Engineer: The target is enolase from Gammaproteobacteria, possibly a single domain of it: MGKKLHSSILPFWEKALNGHSNVKSWKKLDDREDYIYKIERHKGPDVIVLASDEYQYGLSSYYSRNELISKGAIIYMARPESNYSLDVSDAAKEEGVSIGVLKEVLGALNLDKHWLWDSKDRKERRKREEKN

The starting minibinder is: QLSKEEIRELFERALEFFKEKRKNNPNNENIRIMEMYLRQALEDLEKEDEDDEDEEFELEIFELILLAIIDFIFNGELEEDEEEEESSSSSSSS

Co-folded model of the target and the binder:
Amino acid sequence: MGKKLHSSILPFWEKALNGHSNVKSWKKLDDREDYIYKIERHKGPDVIVLASDEYQYGLSSYYSRNELISKGAIIYMARPESNYSLDVSDAAKEEGVSIGVLKEVLGALNLDKHWLWDSKDRKERRKREEKN
Amino acid sequence: QLSKEEIRELFERALEFFKEKRKNNPNNENIRIMEMYLRQALEDLEKEDEDDEDEEFELEIFELILLAIIDFIFNGELEEDEEEEESSSSSSSS
């Protein structure tokens, strides 16, 4: 909801994009509400990434998300302290959208159908939450 | 390509760099943010099993994060945060 990311967060993410072997180019789209990137890849289709400034990303955030975030897009938890719920990750997956922290997003950029992939950490998280 | 041990050592050196910067800039949130990324990366790397079939995929991502951190160190973008967000709110009225 806010656009108050600390000044190093987006520049750091942009440096990671510049070093990513599958990223051919990127640009930040001119959007009044959100930080949105269009990424051209060497292998695979272009990807829209939303860098979310939310601390807790859940279903209400997802269902009110920017309309550019559709099948093939990625929602990036831009704050290192941010988190997302497994139920929002599952809801996004059904629509072909990935949600992840930095490492997960950088890994997803290597994959065609990235929403079908679970990181090692997410797989372990699913096991813990199902055992409750 | 860097080995897991080389990546770990470079992450640890980067973390010490930011710890030193923080001592001289205790209110700089960008430094704290970089430390958080580094601590998370080191924690995740320590969980990585060398005979895991996904190891090469994971190490490439760790190396990418490391290179971004190194680039961030050399470009000196850490110092902008202190003057930016405190500019107005404490107009002292009495």

Analyst: All structures and binding outcomes here are computed, not measured.

Engineer: What happens with Glu29Asp and Ile65Met in the binder?

Analyst: Predicted binding is essentially unchanged, so the starting design remains the reference, the best so far. In helix 2, Asp29 meets the target's His6 as glutamate does. In helix 3, Ile65 lies against the target's Leu102, Lys103 and Leu106, whereas methionine keeps only Lys103. The pair is tolerated despite that thinner packing.

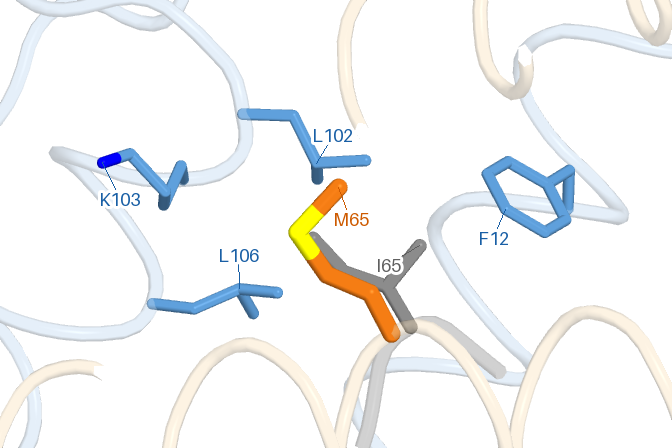
Ile65Met near the target's Phe12, Leu102, Lys103 and Leu106, with the old side chain gray, the new one orange and target residues blue. Here and below, any dashes link polar atoms that lie close in one sampled model; only those that persist from model to model count as bonds in the text.

Engineer: How about Tyr37Leu with Leu64Ala?

Analyst: This variant is predicted to bind worse. Tyr37, in helix 2, contacts the target's Phe12, Pro80 and Leu102 and hydrogen-bonds to the Ala78 backbone. Leucine loses that bond and Leu102. In helix 3, Leu64 covers the target's Ala16, Gly19, His20 and Leu106, a patch alanine only grazes. Either smaller side chain could be responsible.

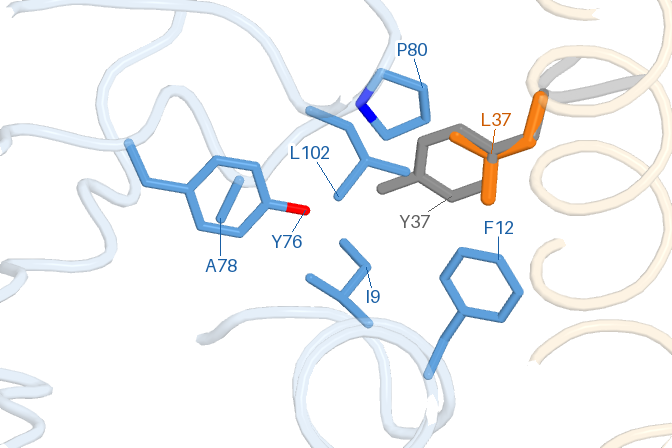
Tyr37Leu with the target's Phe12, Ala78, Pro80 and Leu102.

Engineer: And Glu82Asp?

Analyst: The predicted effect is neutral. Neither side chain at this helix 3 position makes lasting contact with the target, and the charge is preserved. The reference stays.

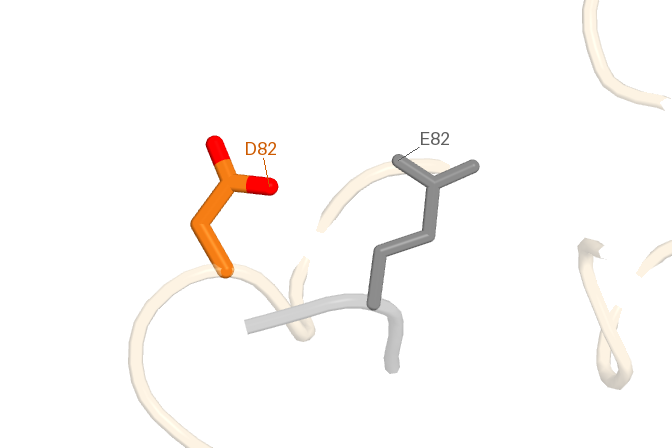
Glu82Asp, with the old binder laid onto the new pose and no target residue close enough to draw.

Engineer: What does Met36Asn do?

Analyst: It is expected to reduce affinity. Met36, in helix 2, rests against the target's Pro80 and Glu81, while asparagine reaches only Pro80. The binder's Asn30 also loses its hydrogen bond to the target's Ser7. A flexible, nonpolar side chain probably covers this loop better than a short amide.

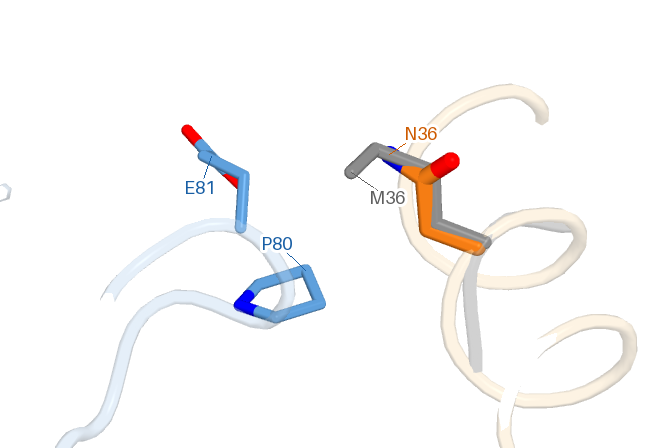
Met36Asn beside the target's Pro80 and Glu81.

Engineer: What about Asn75Val?

Analyst: It is predicted to weaken binding. Asn75, in helix 3, only brushes the target's Lys15, and valine makes no persistent contact. So small a difference hardly explains the outcome, although valine is generally a poor helix former.

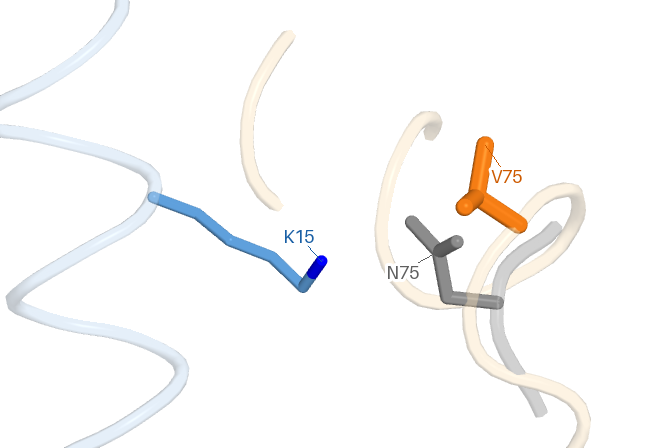
Asn75Val near the target's Lys15.

Engineer: How does Leu64Ile fare?

Analyst: It is predicted to bind better and becomes the reference. Isoleucine keeps the target's Ala16, His20 and Leu106 but gives up Gly19, so the gain does not come from broader contact. The residues are equal in size, and branching nearer the backbone may simply fit this patch better.

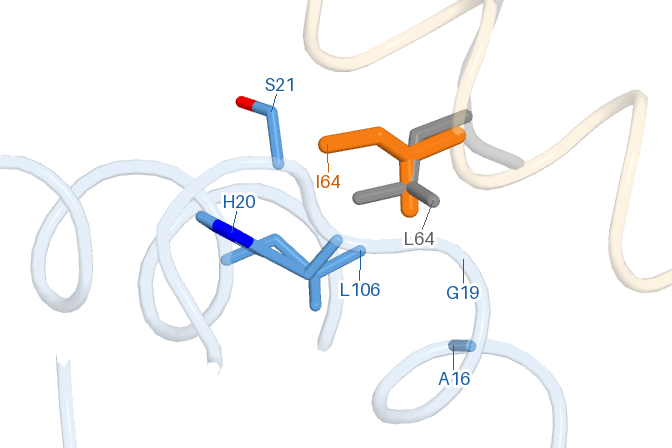
Leu64Ile with the target's Ala16, Gly19, His20, Ser21 and Leu106.

Engineer: With Ile64 in place, what comes of Asp71Trp?

Analyst: The predicted effect is negative. Asp71, in helix 3, lies against the target's Lys15 and forms a salt bridge with it. Tryptophan keeps only the packing, while the binder's Ile64 picks up the target's Gly19. The missing bridge need not be the cause, since a bulky ring may sit awkwardly at this polar site.

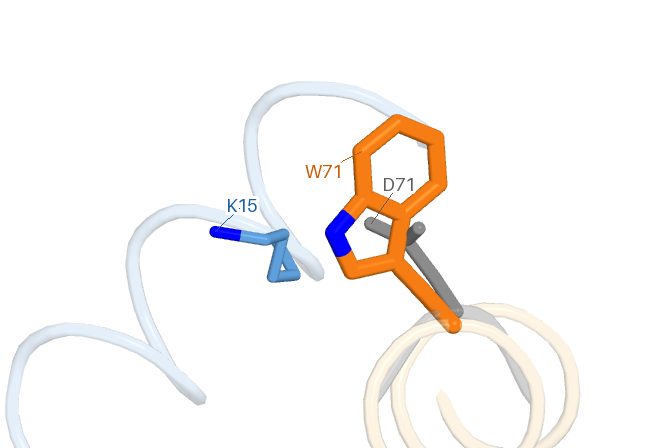
Asp71Trp beside the target's Lys15.

Engineer: And Met36Arg together with Gln40Trp?

Analyst: They are expected to reduce affinity sharply. Arg36 keeps the target's Pro80 but loses Glu81, forming no salt bridge despite the opposite charges. Gln40, a turn along helix 2, hydrogen-bonds to the Pro80 backbone, whereas tryptophan finds no stable partner. The binder's Asn30 gains a bond to the target's His6. Both edits loosen the hold on one loop, but their shares cannot be separated.

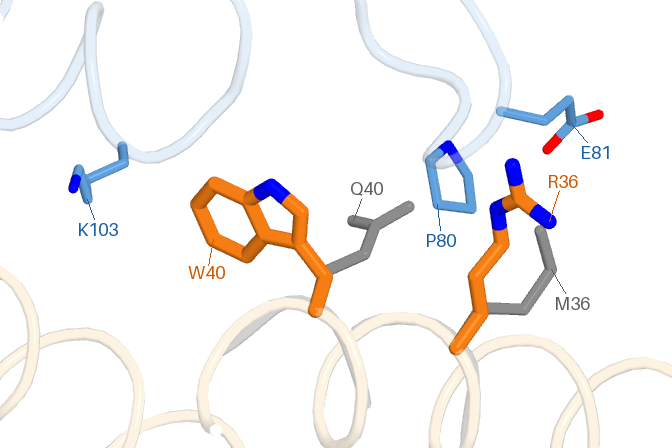
Met36Arg and Gln40Trp with the target's Pro80, Glu81 and Lys103.

Engineer: What do Asn30His and Phe72Met give?

Analyst: The pair is predicted to strengthen binding, and both edits enter the reference. In helix 2, His30 retains packing and a hydrogen bond with the target's Ser8, but drops asparagine's bonds to Ser7 and the Ser8 backbone. In helix 3, Phe72 touches the target's Ser8 and Lys15 in the outgoing reference, while Met72 touches Phe12 and Lys15. The binder's Ile64 also gains the target's Gly19. Flexible methionine may settle well against the Phe12 ring, though neither edit can be credited alone.

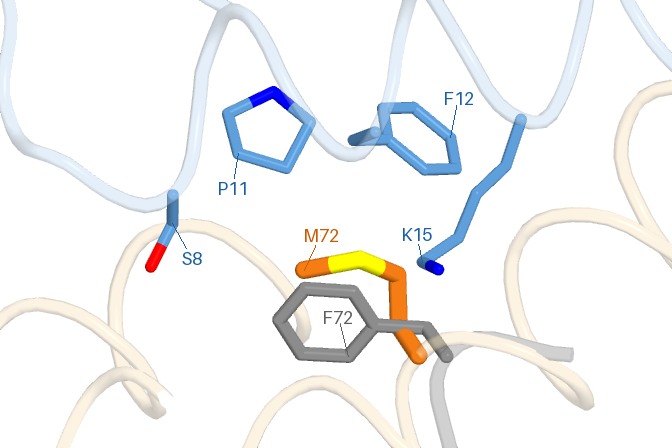
Phe72Met with the target's Ser8, Pro11, Phe12 and Lys15.

Engineer: Building on Ile64, His30 and Met72, what does Ile33Leu change?

Analyst: Predicted affinity stays about level, so Ile33 remains. Both side chains at this helix 2 position nestle against the target's His6, Ile9 and Pro80. The site appears to accept either branching pattern.

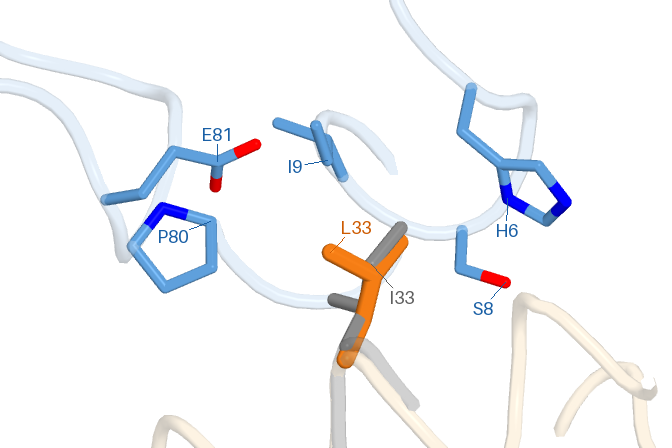
Ile33Leu with the target's His6, Ile9 and Pro80.

Engineer: How about Asp44Gln with Ile61Glu?

Analyst: That variant is inferior by the score. In helix 2, Asp44 sits near the target's like-charged Asp121, and glutamine removes that pairing and touches Lys103. In helix 3, Glu61 keeps isoleucine's contacts with the target's Lys103, Leu106 and Gly107. Placing a charge against that largely nonpolar surface is a plausible cost, but the glutamine may contribute too.

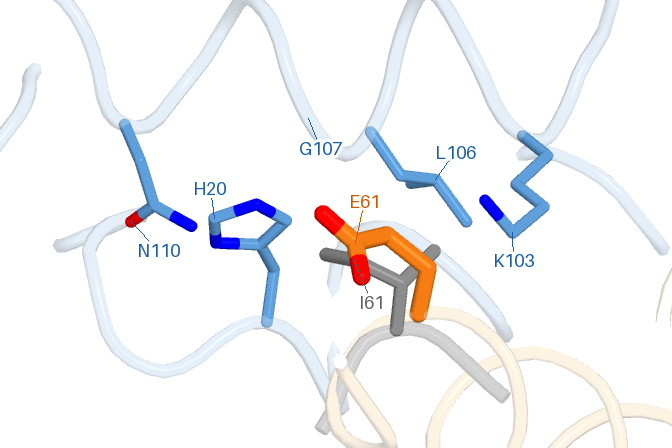
Ile61Glu with the target's Lys103, Leu106 and Gly107.

Engineer: What about Glu58Asn and Ala68Asn, both in helix 3?

Analyst: They are predicted to bind far worse. Asn58 loses glutamate's salt bridge to the target's Lys103. Ala68 fits against the target's Phe12, Lys15 and Ala16, while asparagine gives up Ala16 and hydrogen-bonds to the Phe12 backbone.

Elsewhere, the binder's Tyr37 loses its bond to the target's Ala78, and the binder's Ile65 leaves Lys103 and Leu106. New salt bridges, from binder Asp44 to target Lys103 and binder Glu77 to target Lys15, do not compensate. A larger residue at 68 may disturb the surrounding fit, though the edit at 58 could also matter.

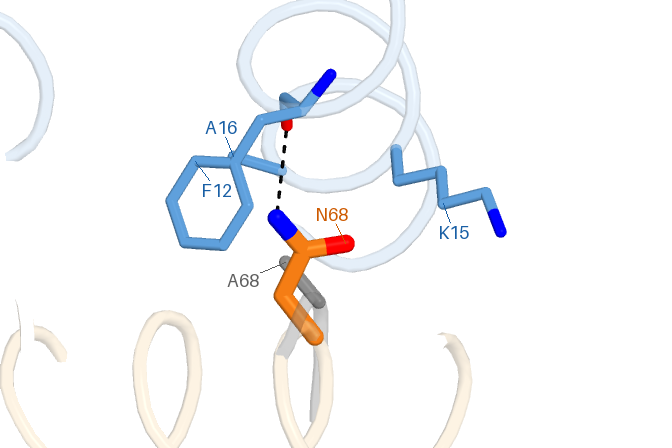
Ala68Asn with the target's Phe12, Lys15 and Ala16.

Engineer: And Ile64Ser with Ile69Phe?

Analyst: These are predicted to weaken binding. Ile64 now fits against the target's Ala16, Gly19 and His20, which serine merely skims. In helix 3, Phe69 meets the target's Phe12 as isoleucine does, but the binder's Tyr37 loses the target's Leu102. As with alanine, position 64 may be underfilled, although both variants carry another edit.

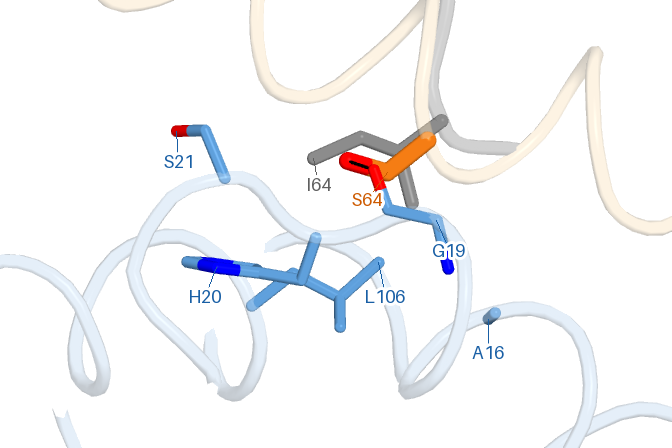
Ile64Ser with the target's Ala16, Gly19, His20, Ser21 and Leu106.

Engineer: What follows from Arg32Gly and Asp44Asn?

Analyst: The predicted effect is negative. Arg32, in helix 2, forms a salt bridge with the target's Glu81. Glycine loses it and may loosen the helix. The binder's Met36 also leaves Glu81, while its His30 gains the target's Ser7. Asn44 is uncharged and only glances off the target's Lys103 and Asp121. The weaker hold on Glu81 is a likely cause, but is not isolated.

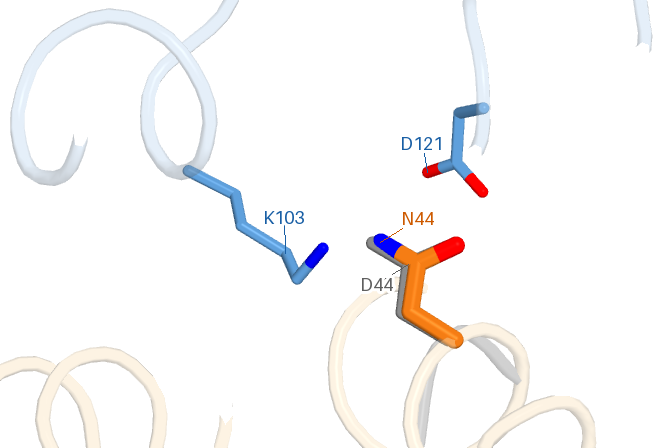
Asp44Asn near the target's Lys103 and Asp121.

Engineer: What if Ile33Leu comes with Glu85Leu?

Analyst: The variant is about even with the reference by the score. Leu33 again keeps the target's His6, Ile9 and Pro80, and loop position 85 engages the target with neither side chain. The binder's Gln40 gains packing with Pro80. The target's Lys120 trades a salt bridge with binder Glu48 for a backbone hydrogen bond involving binder Lys47.

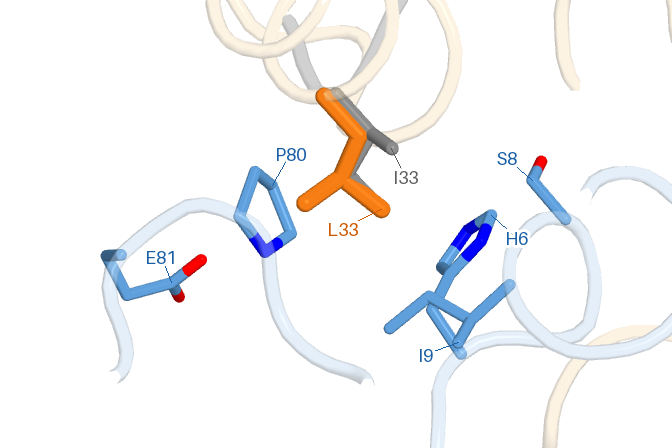
Ile33Leu with the target's His6, Ser8, Ile9, Pro80 and Glu81.

Engineer: And Glu85Leu alone?

Analyst: Predicted binding hardly moves, and the reference stands. The added hydrophobic side chain has no regular partner on the target, so it presumably has nothing to contribute.

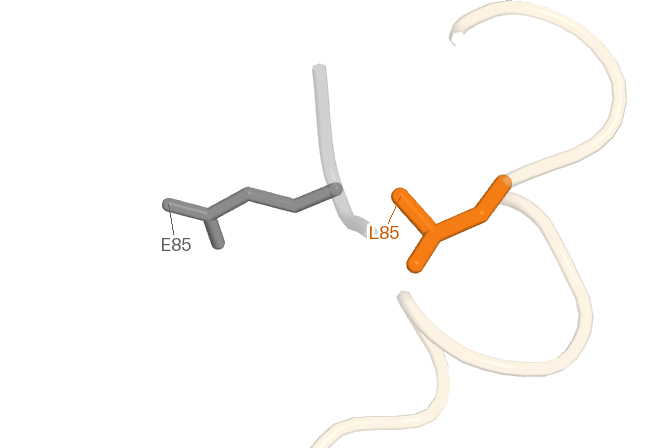
Glu85Leu, with the old binder laid onto the new pose and no target residue near enough to show.

Engineer: How do Phe62Met and Asp71Asn fare?

Analyst: They are expected to leave affinity much the same, and neither is kept. In helix 3, Met62 loses phenylalanine's contact with the target's Lys103, which the binder's Asp44 now touches. Asn71 stays against the target's Lys15 without a salt bridge. That bridge seems dispensable here, suggesting that tryptophan's drawback at 71 is bulk or hydrophobicity.

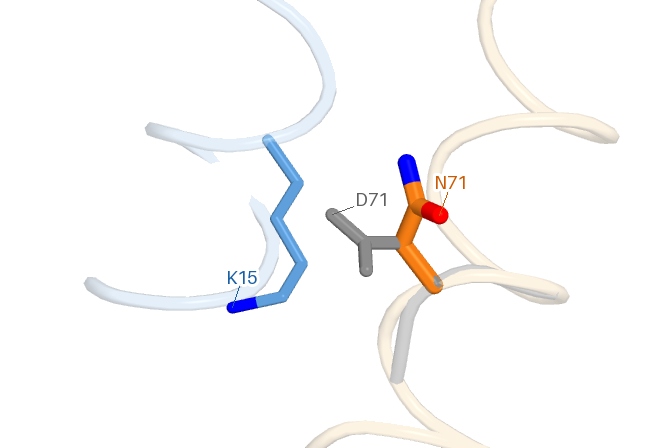
Asp71Asn beside the target's Lys15.

Engineer: What does Ala68Lys do?

Analyst: It is predicted to bind worse. Lysine leaves alanine's site against the target's Phe12, Lys15 and Ala16, instead touching Gly19 and hydrogen-bonding to its backbone. The binder shifts: its His30 loses the target's Ser8, its Ile33 moves from His6 to Ser8 and Phe12, and its Asp44 meets Lys103. Together with the asparagine variant, this suggests little room at 68.

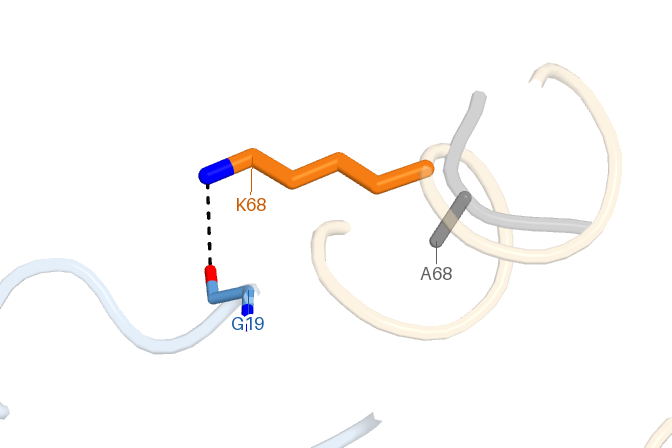
Ala68Lys near the target's Gly19, with the old binder laid onto the new pose.

Engineer: Which design is best overall?

Analyst: The reference carrying Asn30His, Leu64Ile and Phe72Met. It is predicted to bind far better than the start, with a confidently modelled interface. Its sequence is: QLSKEEIRELFERALEFFKEKRKNNPNNEHIRIMEMYLRQALEDLEKEDEDDEDEEFELEIFEIILLAIIDMIFNGELEEDEEEEESSSSSSSS

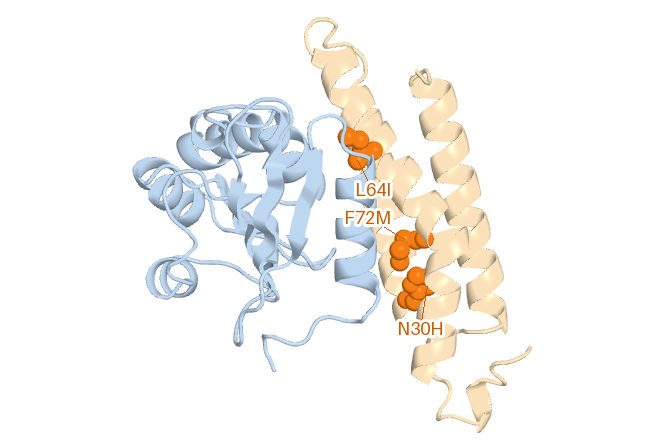
The final complex, with the target pale blue, the binder pale orange and side chains that differ from the start as orange spheres.

Engineer: What does this target want from a binder?

Analyst: The predictions favor closely fitted, mostly nonpolar contacts from helices 2 and 3. In helix 3, that means isoleucine at 64 against the target's Ala16, Gly19 and His20, and a small alanine at 68 against Phe12, Lys15 and Ala16. The binder's Ile61 and Ile65 cover the target's Lys103 and Leu106, and its Ile69 meets Phe12. Met72 is favored jointly with His30.

In helix 2, the predictions favor isoleucine or leucine at 33 and methionine at 36 against the target's Pro80. The binder's Tyr37 and Gln40 bond to the backbone of that loop, while its Arg32 and Glu58 pair with the target's Glu81 and Lys103. These look worth keeping, though the evidence comes from paired edits.

The predictions argue against long or polar residues at binder position 68, asparagine at 36, tryptophan at 71 and valine at 75. Less certainly, they disfavor small residues at 64 and a charge at 61. The edits at 82 and 85, away from the interface, offer no predicted gain.